Changing a minibinder against a Caldicellulosiruptor nucleic acid binding protein

A leucine on the face of a target helix sat at the middle of this site, with a second leucine and a methionine close by and charged side chains at the rim. The target was a nucleic acid binding protein from Caldicellulosiruptor, or possibly one domain of it. Nothing was measured at the bench, and all structures and effects on binding were computed.

Target: MIVVSNTTPIIAFAKINRLEILEYLFGRIYISEGVYKELISNKKFIFEIEQITKSSFIIVKEAKNRLAVELIQKMHGLNMGESESIILFKELGGDLLIMDEKKGRKVASSLDIELTGTLGILLKAKQEGIIIELKPILEKLIESNIRISHELYKEILKSANEMF

Starting binder: NEEEALEEFVKAAKKDDDDDEEWVEAFMKLIELVDEDDQKLLLEVVIGLGDKKSAKSKLKKVVKKNKGKSPKEILKLFAKEVKKEKKQ

That central leucine was L71, covered by the binder's M28 and I31 from helix 2 and L43 and V46 from helix 3. Each candidate was made from the template, the best design so far. Throughout, changed residues belong to the binder and the residues they touch belong to the target.

The first candidate was F27→Y + L43→W + V46→H + D51→S. F27 had rested on L67, L43 on L71, I72 and M75, and V46 on L67, A68 and L71, while D51 grazed N65. Predicted affinity fell sharply, and no reliable pose emerged. A bulky tryptophan and a polar histidine probably fitted poorly on this nonpolar patch.

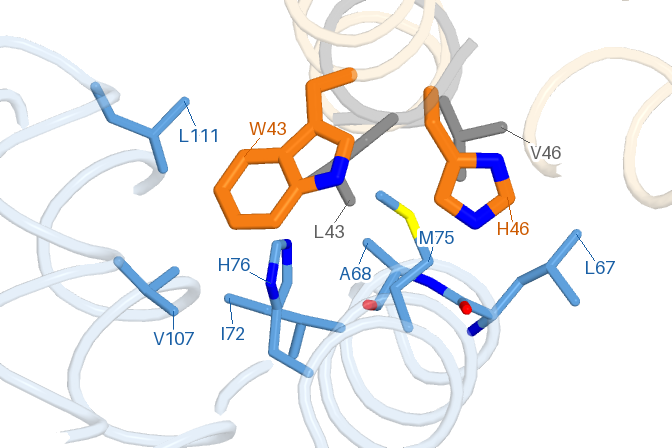
L43→W and V46→H near target L67, I72 and M75, with old side chains gray, new ones orange and target residues blue. Here and below, any dashes link polar atoms that lie close in one sampled model; some don't hold up in repeat predictions, and the text doesn't count them.

V46→D + K52→F replaced the same valine, whose backbone hydrogen bonded to N65, and a helix 4 lysine lying against R66 and L67. It scored far below the template, with no dependable placement. Burying a carboxylate among leucines was a likely cost.

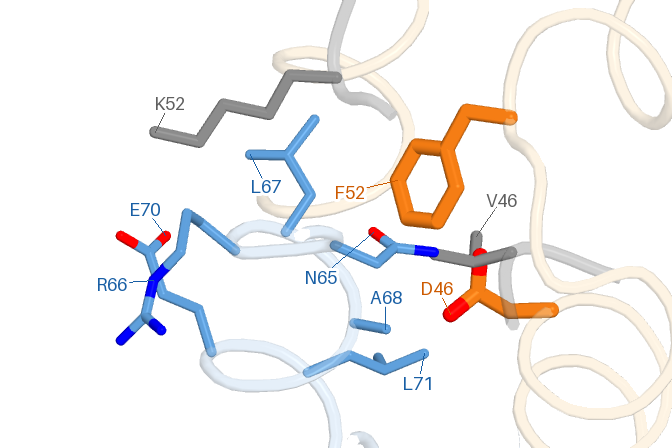
V46→D and K52→F beside target N65, R66, L67 and L71.

In I31→L + L43→E + E44→R + D51→Q, the first two positions had covered L71, while E44 and D51 only brushed L111 and N65, respectively. Predicted binding was much weaker and the pose uncertain. The charge at position 43 was the obvious suspect, though it was not isolated.

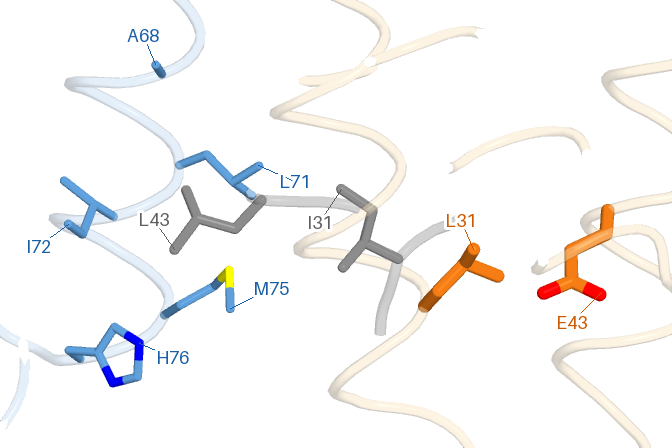
L43→E and I31→L laid onto the template's pose, near target L71, I72 and M75.

F27→Y + E44→Q altered the ring on L67 and the glutamate near L111. Predicted affinity was lower. Y27 lay against L71 instead, Q44 made no lasting contact, and the binder's K52 lost R66. The added hydroxyl may have pushed the ring out of place.

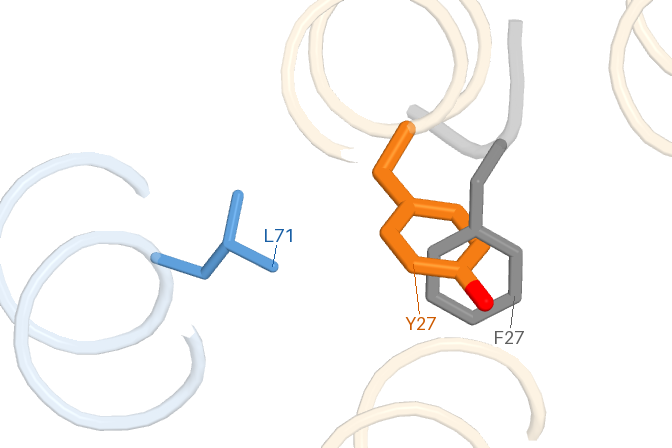
F27→Y with target L71, the old binder laid onto the new pose.

Next came Q39→H + K52→S, where the glutamine had touched M75 and the lysine R66 and L67. This scored below the template and could not be placed with confidence. Serine presumably lacked the reach of lysine's long aliphatic stem.

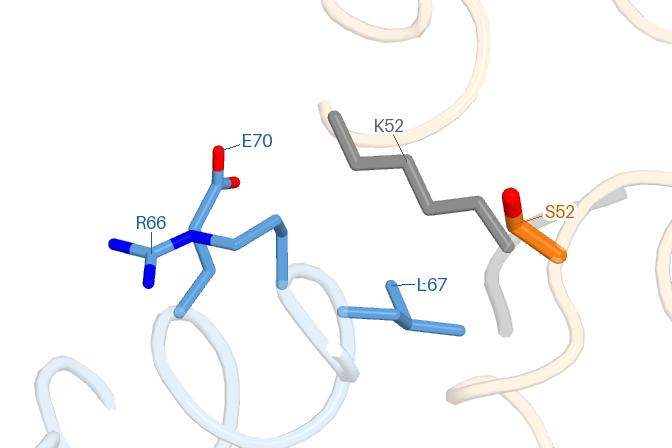
K52→S laid onto the template's pose, beside target R66, L67 and E70.

I31→S + E44→L + V46→F + I47→W changed residues on L71 and near L111, along with I47, which leaned on I87 and K90. Predicted affinity dropped steeply, leaving no clear pose. The aromatic rings may have been too large despite being hydrophobic, and serine would have covered less of L71.

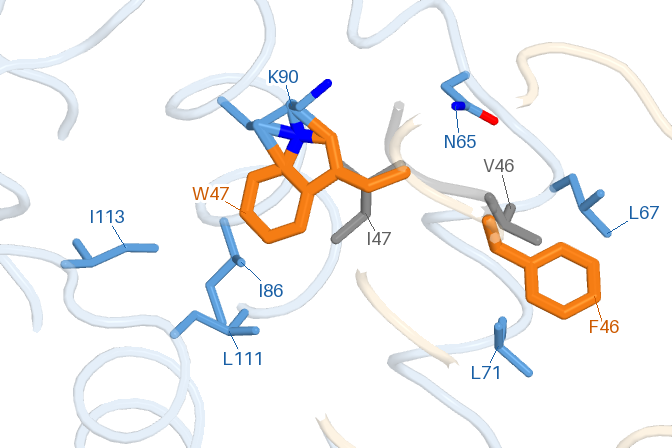
I47→W and V46→F among target L67, L71, K90 and L111.

F27→Y + L42→V + L43→A + A55→E involved the close contacts of F27 and L43, plus glancing ones from L42 to L71 and A55 to L67. The set was expected to reduce affinity greatly, and its pose was unresolved. Alanine at 43 plausibly left a hollow over L71 and I72.

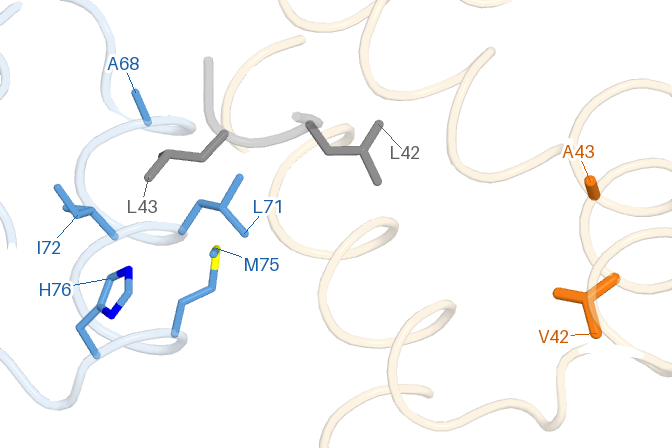
L43→A and L42→V laid onto the template's pose, near target L71, I72 and M75.

In A13→V + K29→D + L30→Q + K40→L, only K40 had reached the target, just skimming M75. Predicted affinity was about the same, and the template was kept. L40 met S110 and L111, and the binder's I31 gained K74 and M75, but its L43 traded M75 for L111 and its K52 lost R66. Gains and losses may have cancelled.

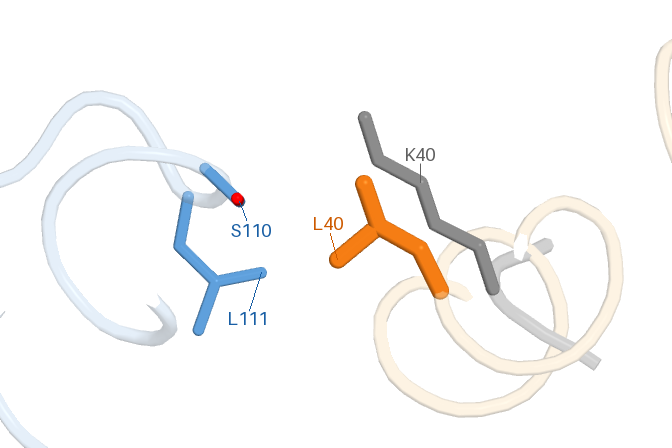
K40→L beside target S110 and L111.

L43→K + G50→M replaced the leucine over L71, I72 and M75 and a loop glycine near N65. Predicted binding was far weaker, with no settled pose. Lysine likely brought a charge into a spot too nonpolar to accommodate it.

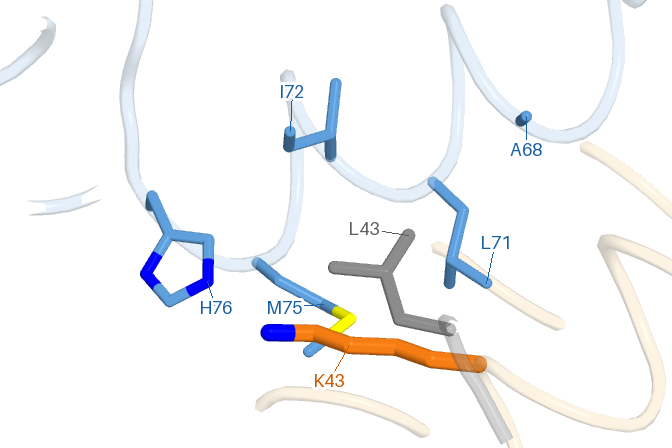
L43→K laid onto the template's pose, facing target L71, I72 and M75.

Q39→L + L42→R + E44→Q + G50→A changed the glutamine on M75 and residues lightly touching L71, L111 and N65. The candidate scored far below the template. Without a trustworthy pose the cause stayed open, though arginine so near L71 may have been costly.

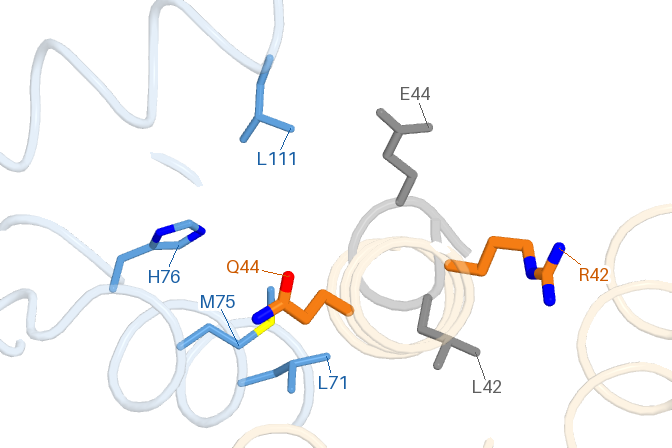
L42→R and E44→Q laid onto the template's pose, near target L71, M75 and L111.

E44→R + D51→E concerned only the fringe, where the old residues grazed L111 and N65. Predicted affinity fell and the placement became doubtful. Such faint contacts did not explain the loss.

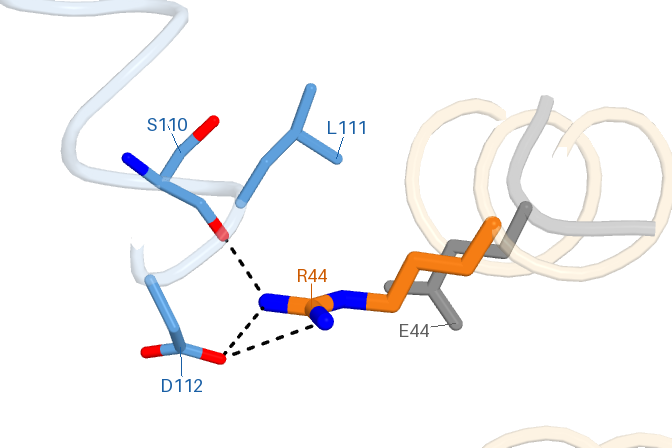
E44→R beside target S110, L111 and D112.

K40→A + L43→M + V46→T + K52→M altered the helix 3 pair on L71 and the lysines by M75 and R66. Predicted affinity was much lower, and no convincing pose appeared. Positions 43 and 46 may have been sensitive even to mild changes, although the lost lysines could also have mattered.

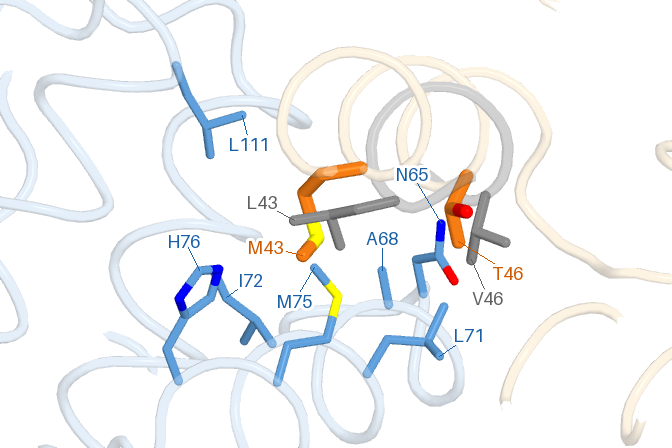
L43→M and V46→T near target N65, A68, L71 and I72.

In A13→V + M28→F + L42→V + E73→K, M28 had lain across E70, L71 and K74, L42 grazed L71, and the others made no steady contact. Predicted affinity rose greatly, and this became the template. F28 kept the methionine's partners and added L67, V42 still only grazed L71, and the binder's K40 gained a hydrogen bond to the S110 backbone. A flat ring spanning both target leucines was the likeliest explanation, but it was never tried alone.

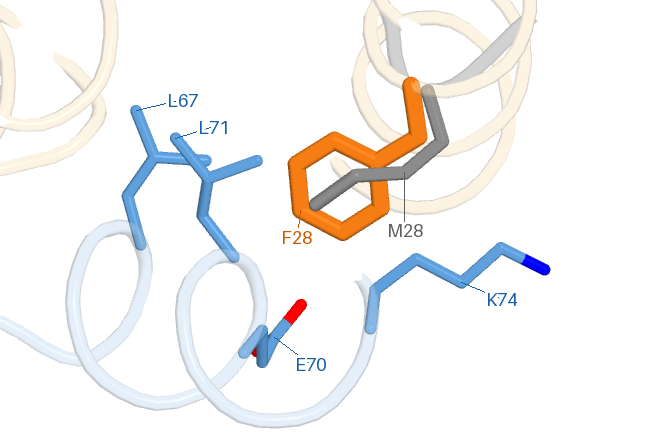
M28→F against target L67, E70, L71 and K74.

E32→D + K40→L changed a glutamate that formed a salt bridge with K74 and the lysine bonded to S110. Against the new template, predicted binding was much weaker. The binder sat differently, and neither new residue held a contact. Aspartate, one carbon shorter, perhaps could not reach K74, whereas K40→L had earlier appeared in a neutral candidate.

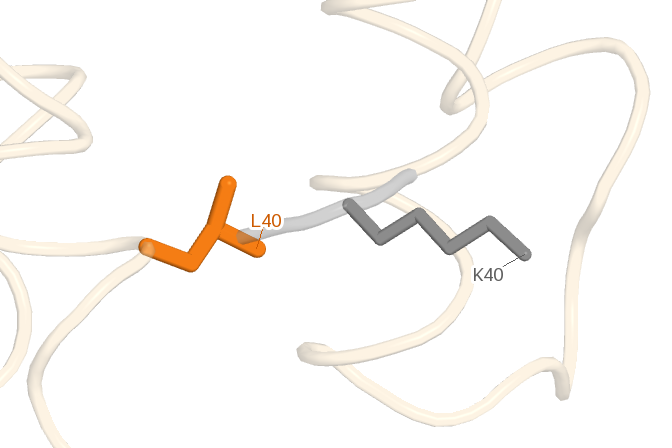
K40→L, with the old binder laid onto the new pose.

V46→T + G50→F + D51→H + K52→T replaced the valine on L67, A68 and L71, the loop residues near N65, and a lysine that now also paired with E70. It scored far below the template. The pose shifted, with T46 only brushing L71 and the other three out of steady contact. A hydroxyl in the nonpolar patch and the lost salt bridge probably both contributed.

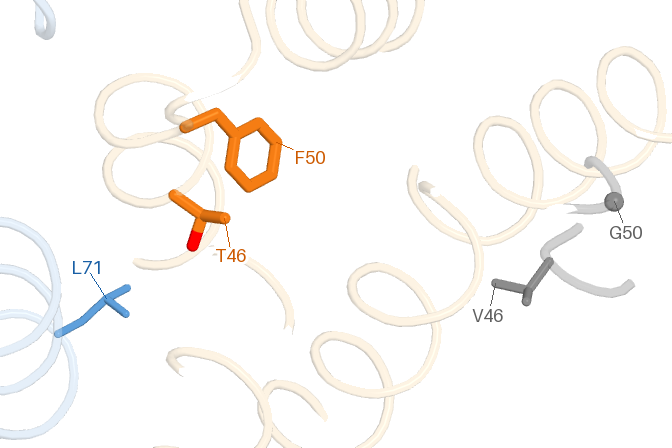
V46→T and G50→F with target L71, the old binder laid onto the new pose.

K40→L + V45→A exchanged the lysine bonded to S110 and a valine with no lasting target contact. Predicted affinity was higher, and both changes were kept. L40 settled against S110 and L111, while the binder's I31 gained M75, its E44 closed on L111 and its L43 lost M75. Leucine seemed to extend the nonpolar interface, but since it had also appeared in a neutral candidate and a much poorer one, any benefit probably depended on context, perhaps including A45.

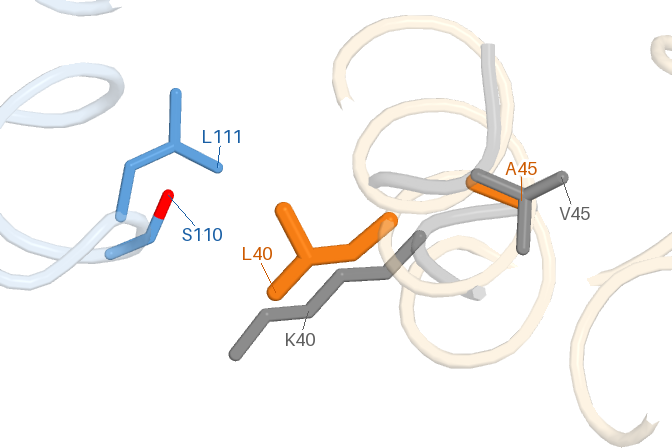
K40→L and V45→A with target S110 and L111.

That candidate was the best overall, with predicted binding far stronger than at the start. It carried A13→V + M28→F + K40→L + L42→V + V45→A + E73→K.

Final binder: NEEEALEEFVKAVKKDDDDDEEWVEAFFKLIELVDEDDQLLVLEAVIGLGDKKSAKSKLKKVVKKNKGKSPKKILKLFAKEVKKEKKQ

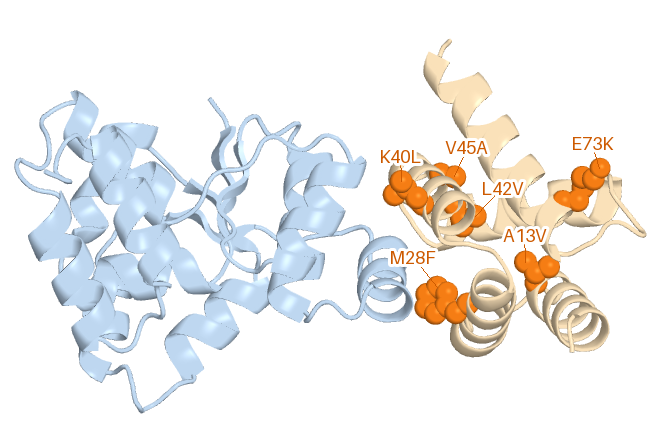
The final complex, with the target pale blue, the binder pale orange and side chains that differ from the start as orange spheres.

The predictions favored a closely fitted nonpolar cover over the target's L67 and L71, with an aromatic ring at binder position 28 and aliphatic side chains at I31, L43 and V46. The binder's L40 and I47 extended that cover to the target's L111. At the rim, the predictions favored long charged side chains, with binder E32 reaching target K74 and binder K52 reaching target E70. They argued against shortening those two, against tyrosine at 27, and above all against charge, polarity or a different shape at 43 and 46. Every candidate that altered either of those positions scored far below its template, although each also carried other changes.